Scientist: The target is Ac29 from Alphabaculovirus, with this sequence: MYTSHKKNLNIAQQLYDITQAKRQLTIKQTHYERLKRITKDARELQEIEQQLHQIRMDFLKYSTTMF

The starting design is an 85-residue minibinder: MNSSSRLWLTKEEEREFKKRLRFLRRILRIVKRQERRIIRRLRRASKSERRRIRLQLIEVRIIKRLLRDEIALDKEWMERARRAA

The two are predicted to dock like this:
């Protein structure tokens, strides 16, 4: 309450940073999903699945962080 | 992990995701109420107070927009997960 102006700026900055990070993860997900659809090599598919798994974990981390 | 490419979250993770989403919607309702209160104060304000109250309104509206953006992004990801299933 007493520092509500500075608190509002911190909340706004945290929300913006979280949403922007999640937007970048969404772009990466779309990219790797497209690569997955055209990839035949089993080793490359495994690497793509690892990236997709990491993207999901990162998105979940941002989505379970309270501010 | 195995042949199931449809599930991006365990049931437990999905529950936590939905819990946060409900929390964000609750906060958005609170912020919308604050916005309405600030608008009423602005209508009653003297000239000397109007600038300060307008700045408060801008700040609340920024937070409102950021909350709506975050909620919309989470809903998009849930929809993507459903379509992948």
């Amino acid at each position: 309450m007493y520092t509500s102006h500075k608190k509002n700026l911190n909340i706004a900055q945290q929300l913006y940073d979280i949403t922007q990070a999640k937007r970048q993860l969404t772009i990466k997900q779309t990219h790797y999903e497209r690569l997955k659809r055209i990839t035949k090599d089993a080793r490359e598919l495994q690497e793509i699945e690892q990236q997709l798994h990491q993207i999901r974990m990162d998105f979940l981390k941002y989505s379970t962080t309270m501010f | 992990m195995n042949s199931s490419s449809r599930l991006w979250l365990t049931k437990e993770e999905e529950r936590e995701f939905k819990k946060r989403l409900r929390f964000l919607r609750r906060i958005l309702r609170i912020v919308k109420r604050q916005e309405r209160r600030i608008i009423r104060r602005l209508r009653r304000a003297s000239k000397s107070e109007r600038r300060r109250i307008r700045l408060q309104l801008i700040e609340v509206r920024i937070i409102k927009r950021l909350l709506r953006d975050e909620i919309a992004l989470d809903k998009e990801w849930m929809e993507r997960a459903r379509r992948a299933a």

How does it sit on the target?

Colleague: Every structure and outcome here is a computed prediction, untested by experiment. Two binder helices lie against the mostly helical target. On the first, F17, R20, F23 and L24 meet the target's C-terminal stretch, F59 to F67. The second runs from binder E59, beside target H5, to binder R80, beside target Q29 and T30.

Scientist: The first trial makes the binder substitution E70L. What happens?

Colleague: E70 hydrogen-bonds to target T19 and forms a salt bridge with target K22. The substitution is predicted to be helpful and joins the running best. Leucine rests against target I18 and K22, suggesting that this spot suits a nonpolar side chain, while binder D74 still pairs with the lysine's charge. Elsewhere, binder W8 gains contact with target Q29 and R56, and binder R80 forms a salt bridge with target E33.

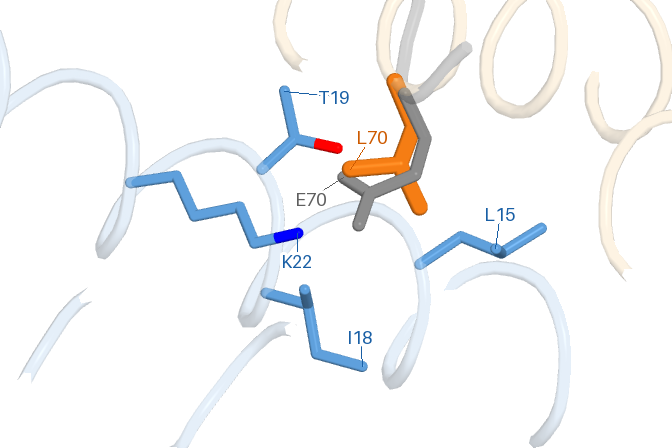
E70L with target L15, I18, T19 and K22, showing the old side chain in gray, the new one in orange and target residues in blue. Throughout, dashed lines are the polar contacts of just the one model drawn; only those that persist from model to model count as bonds in the text.

Scientist: What about F23M with R80Y?

Colleague: F23 touches target F67, while R80 hydrogen-bonds to target T30 and pairs with E33. This variant is a poorer predicted binder and is dropped. Methionine still reaches F67, and tyrosine hydrogen-bonds to target Q29 and E33. Losing the salt bridge or the phenylalanine ring may matter, but the effects cannot be separated.

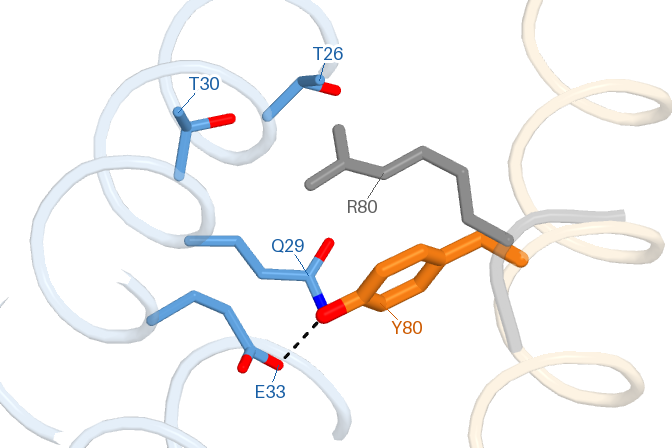
R80Y with target T26, Q29, T30 and E33.

Scientist: And R20L?

Colleague: R20 hydrogen-bonds to the backbone of target S63 and T65 and lies against S63 and M66. The substitution is expected to reduce affinity, so arginine stays. Leucine touches only S63, and its side chain cannot hydrogen-bond, which probably loosens the hold on the target's tail.

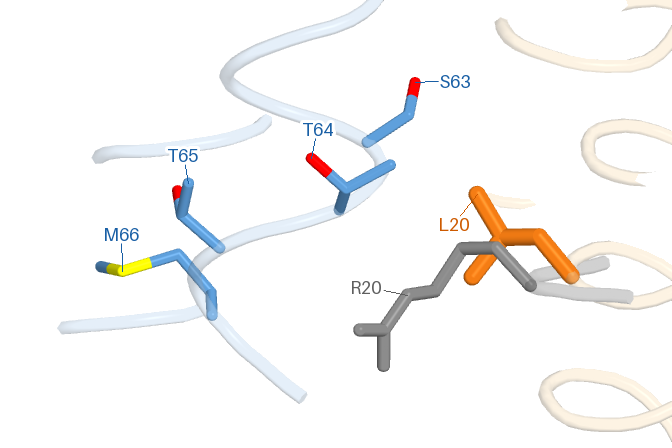
R20L beside target S63, T64, T65 and M66.

Scientist: How does L24F fare?

Colleague: L24 sits against target F67. Phenylalanine is predicted to be very harmful and is discarded. It only grazes target M66, and binder W8 loses its contacts with target Q29 and R56. The larger ring may fit badly enough to shift the binder.

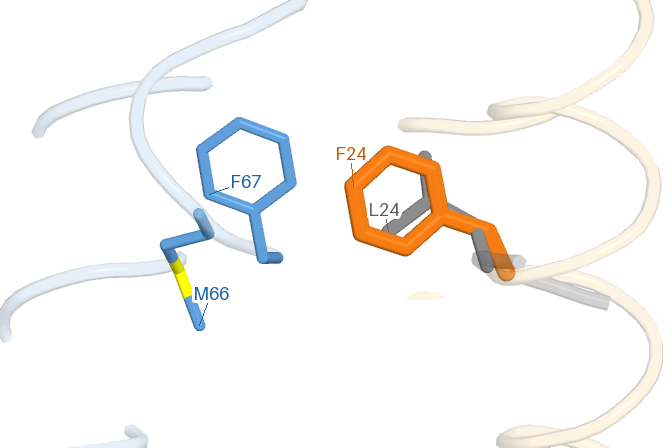
L24F with target M66 and F67.

Scientist: What does W8R do?

Colleague: W8, in a binder loop, touches target Q29 and R56 and makes a backbone hydrogen bond to R56. Replacing it is expected to hurt, so tryptophan remains. Arginine finds no lasting contact, and binder R80 loses its bonds to target T30 and E33. A positive charge is plausibly less welcome beside R56 than a broad aromatic ring.

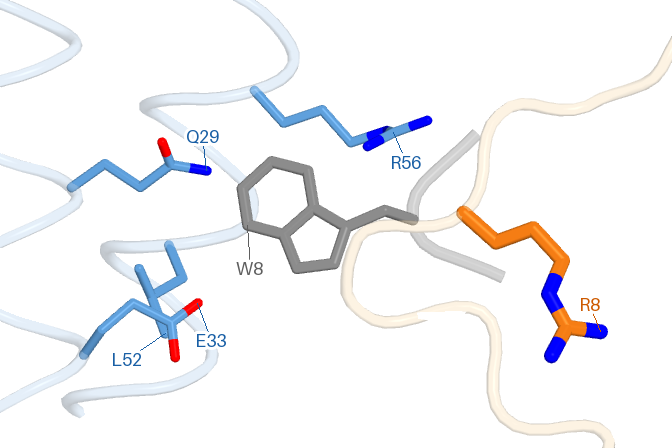
W8R with target Q29, E33, L52 and R56.

Scientist: And L66E, on the second helix?

Colleague: L66 nestles among target A12, L15 and Y16. The substitution is predicted to be harmful and is left behind. Glutamate keeps L15 and Y16 but loses A12, and placing a charge against this hydrophobic patch is probably costly.

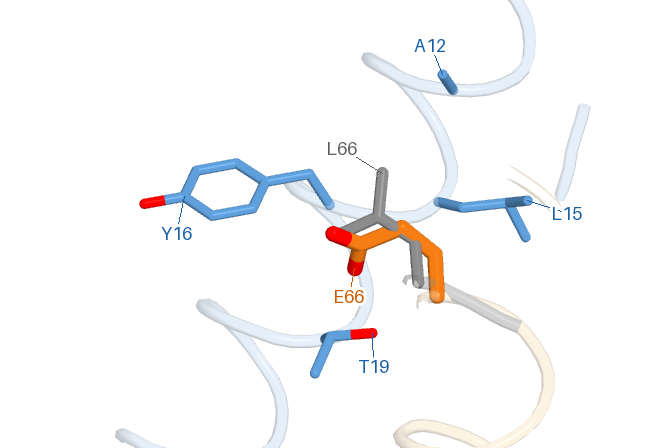
L66E beside target A12, L15, Y16 and T19.

Scientist: What happens with W77F?

Colleague: W77 hydrogen-bonds to target Q29 and presses against Q29, R56 and F59. Phenylalanine is expected to reduce affinity, and the running best stands. The smaller ring retains R56 and F59 but loses Q29, likely because it lacks tryptophan's reach and ring NH.

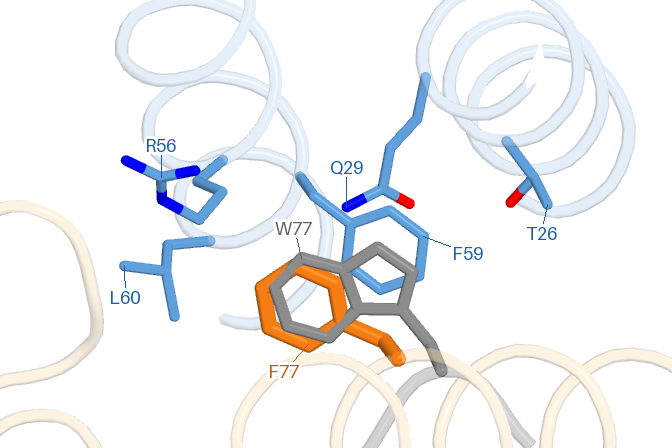
W77F with target T26, Q29, R56, F59 and L60.

Scientist: How about E13I together with L66N?

Colleague: E13 touches target L60, and L66 covers target A12, L15 and Y16. The pair gives a much poorer predicted binder and is rejected. Isoleucine meets target M57 instead, while asparagine still touches L15 and Y16 and hydrogen-bonds to the backbone of A12. Binder W8 and L9 also lose contacts. A polar residue at binder position 66 may again be unsuitable, though E13I could share the blame.

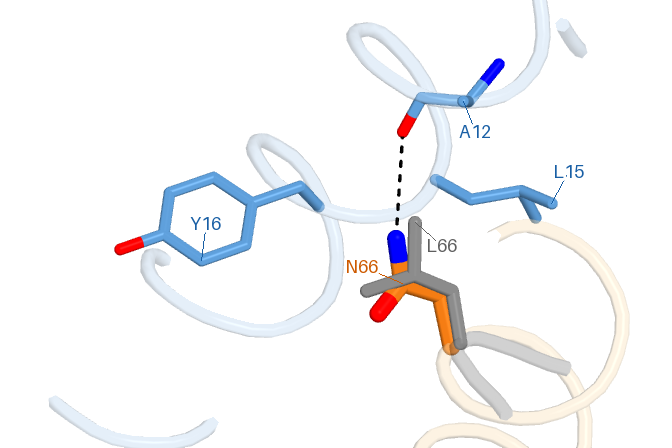
L66N with target A12, L15 and Y16.

Scientist: And I63Q alone?

Colleague: I63 fits against target N8, I11 and A12. This substitution is expected to hurt badly, so isoleucine stays. Glutamine merely brushes target A12 and L15, and binder E59 loses its hold on target H5. A branched hydrophobic side chain seems to seat this part of the helix.

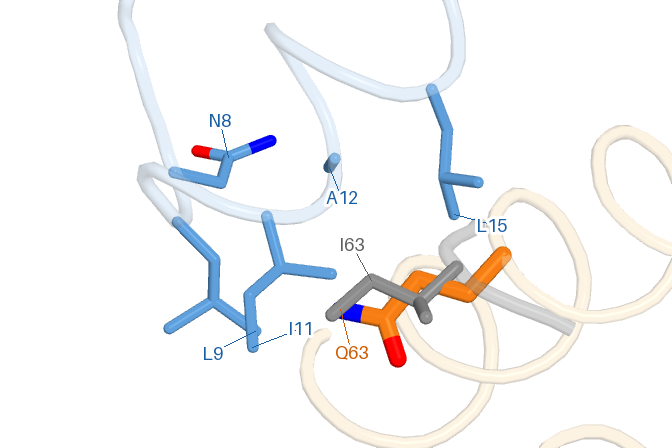
I63Q with target N8, L9, I11, A12 and L15.

Scientist: What about E59D?

Colleague: In the running best, E59 lies against target H5 and hydrogen-bonds to both H5 and N8. Aspartate is expected to enhance affinity and is carried forward. It keeps the bond to H5 and rests against N8. The shorter side chain may give up less flexibility on binding, but the contacts alone do not explain the gain.

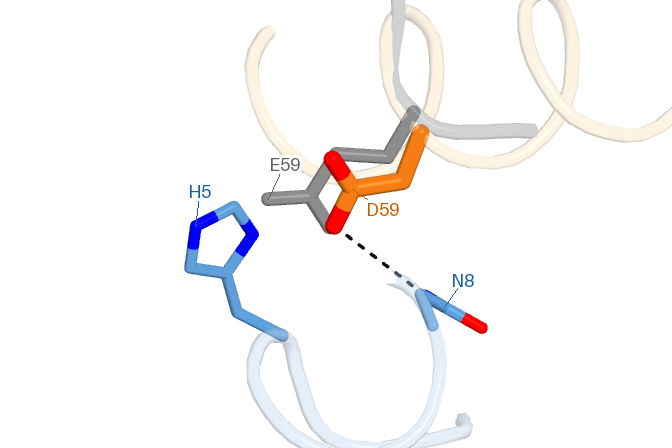
E59D beside target H5 and N8.

Scientist: The next trial combines E16A and I27N. How does it go?

Colleague: Neither original residue has a stable contact with the target. Together the substitutions are predicted to be harmful, and neither is kept. Alanine just skims target T64, asparagine stays out of contact, and the salt bridge from binder R80 to target E33 disappears. The cause is unclear, although asparagine generally suits helices poorly.

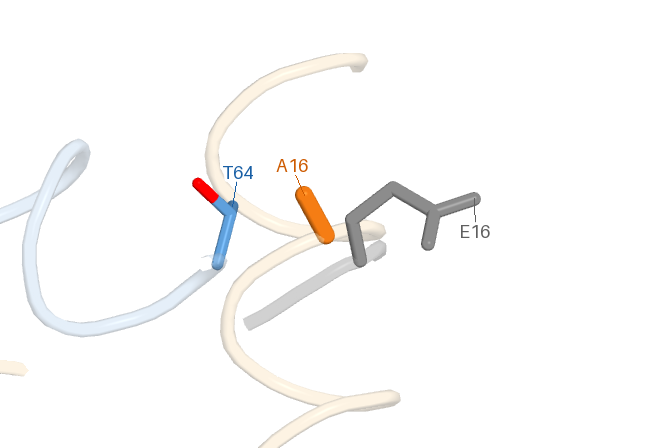
E16A with target T64.

Scientist: And L7G, R41L and Q56E together?

Colleague: L7 and R41 have no lasting target contact, and binder Q56 only brushes target Y2. The combination is a better predicted binder and becomes the running best. None of the new residues holds the target steadily, but binder W8 regains target Q29 and binder F23 meets target F67. The benefit looks indirect and cannot be assigned to one substitution.

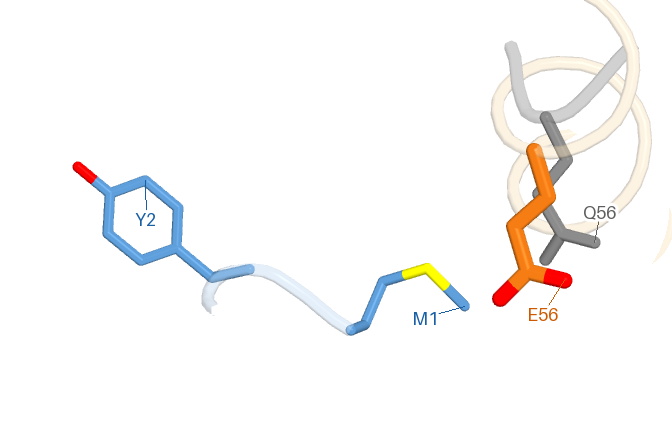
Q56E with target M1 and Y2.

Scientist: What comes of R52K, D69N and L73F?

Colleague: R52 makes no consistent contact, D69 grazes target R23, and L73 lies on target T19, K22 and R23. The set is expected to hurt and is dropped. Lysine brushes target M1, asparagine has no steady partner, and phenylalanine trades T19 for target F59. Binder W77 loses target R56 and L60, so the new ring may crowd it, though this trial does not isolate that effect.

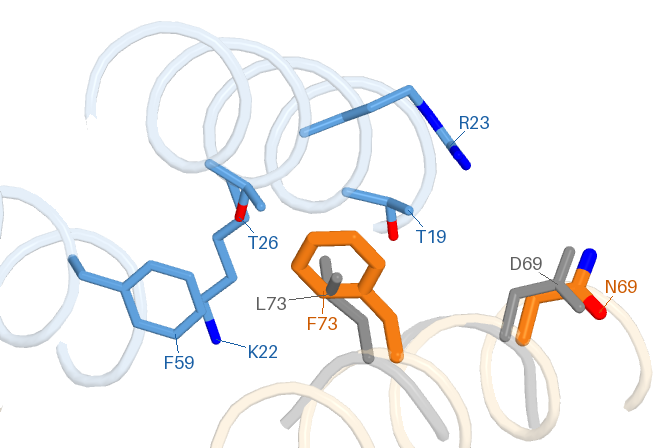
L73F and D69N with target T19, K22, R23, T26 and F59.

Scientist: How about L9A, E13A and E56D?

Colleague: L9 and E13 both touch target L60, while binder E56 has no stable partner. This set is expected to reduce affinity sharply, leaving the running best unchanged. Neither alanine holds the target, and aspartate only skims target M1 and S4. Uncovering L60 is a plausible cause, although the three substitutions are confounded.

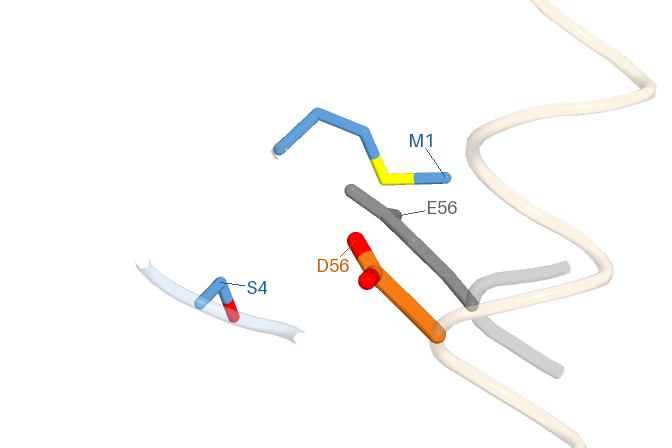
E56D with target M1 and S4.

Scientist: What does W77F do in the current running best?

Colleague: Here W77 hydrogen-bonds to target Q29 and touches target R56, F59 and L60. The substitution is again predicted to be harmful, so tryptophan stays. Phenylalanine preserves the packing but not the hydrogen bond, which strengthens the inference that the ring NH matters.

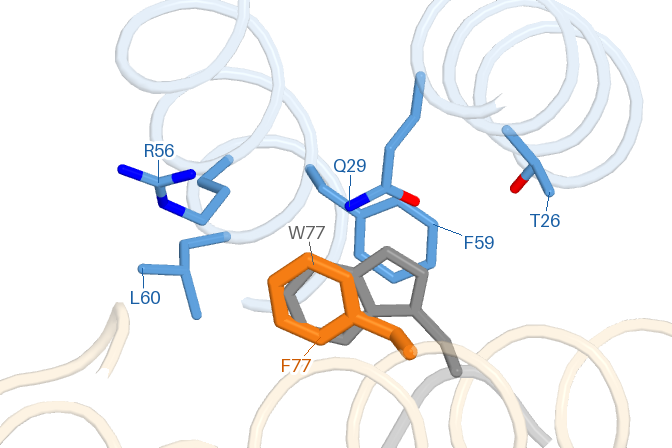
W77F beside target T26, Q29, R56, F59 and L60.

Scientist: And F17V, L70F and L73F?

Colleague: F17 lies against target F59, L60 and S63, L70 against target K22, and L73 against target T19, K22 and R23. The result is a far poorer predicted binder and is discarded. Its placement on the target is too uncertain to describe contacts. Shrinking one interface residue while enlarging two others may spoil the fit.

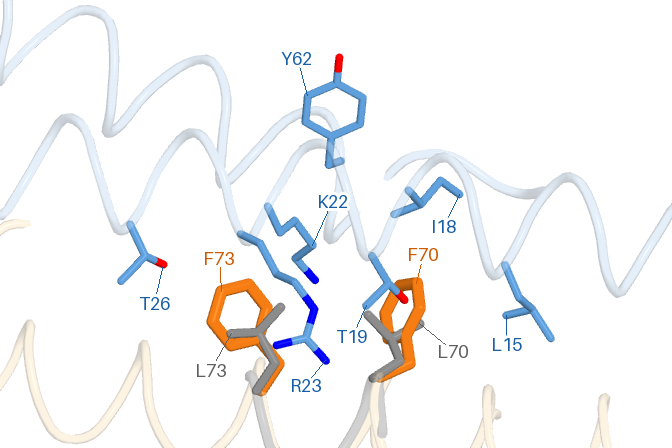
L70F and L73F with target L15, I18, T19, K22, R23, T26 and Y62.

Scientist: What about R20H with Q34R?

Colleague: R20 now hydrogen-bonds to the backbone of target S63 and M66 and touches S63 and F67, while Q34 has no lasting contact. The pair is expected to help and is kept. Histidine retains the packing and backbone bond at S63, and the new arginine hydrogen-bonds to target S4. Binder E56 also gains a hydrogen bond to target N8. A better hold near the target's N-terminus may explain the gain, but neither substitution is tested alone.

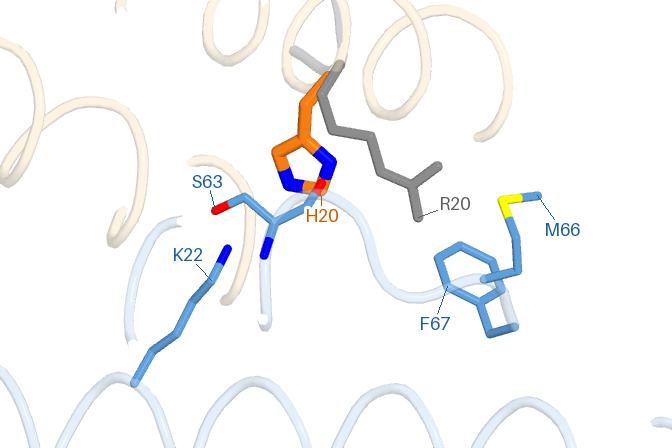
R20H with target K22, S63, M66 and F67.

Scientist: Which design is best overall?

Colleague: The one carrying L7G, R20H, Q34R, R41L, Q56E, E59D and E70L. It is a far better predicted binder than the start, with a confidently modelled interface. Its sequence is: MNSSSRGWLTKEEEREFKKHLRFLRRILRIVKRRERRIIRLLRRASKSERRRIRLELIDVRIIKRLLRDLIALDKEWMERARRAA

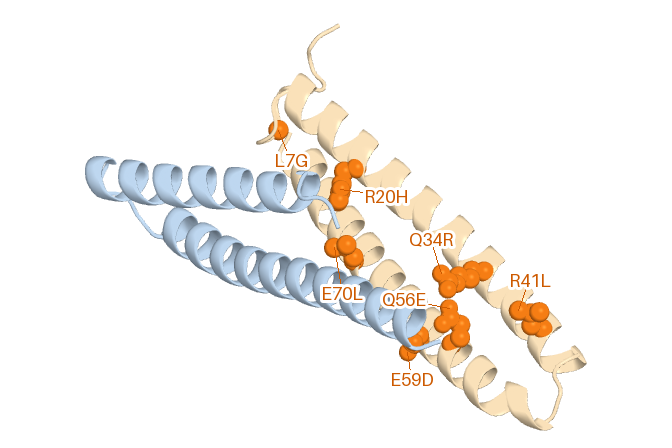
The final complex, with the target pale blue, the binder pale orange and side chains that differ from the start as orange spheres.

Scientist: So what does this target want from a binder?

Colleague: The predictions favor an aliphatic stripe of binder I63, L66, L67, L70 and L73 along the target helix from N8 to R23. They also favor covering target F59 and L60 with binder L9, E13 and F17, and the target's tail with binder F23 and L24. Tryptophan is preferred at binder positions 8 and 77, beside target Q29 and R56.

Polar contacts surround that core. Binder R34, E56 and D59 hydrogen-bond to the target's S4, H5 and N8 patch, and binder H20 bonds to the backbone of target S63. Binder D74 and R80 form salt bridges with target K22 and E33.

On the binder, the predictions disfavor polar side chains at 63 and 66, phenylalanine at 24 or 77, leucine at 20 and arginine at 8. Alanines at 9 and 13, valine at 17 and phenylalanine at 70 or 73 also look best avoided, though that evidence comes only from combined substitutions.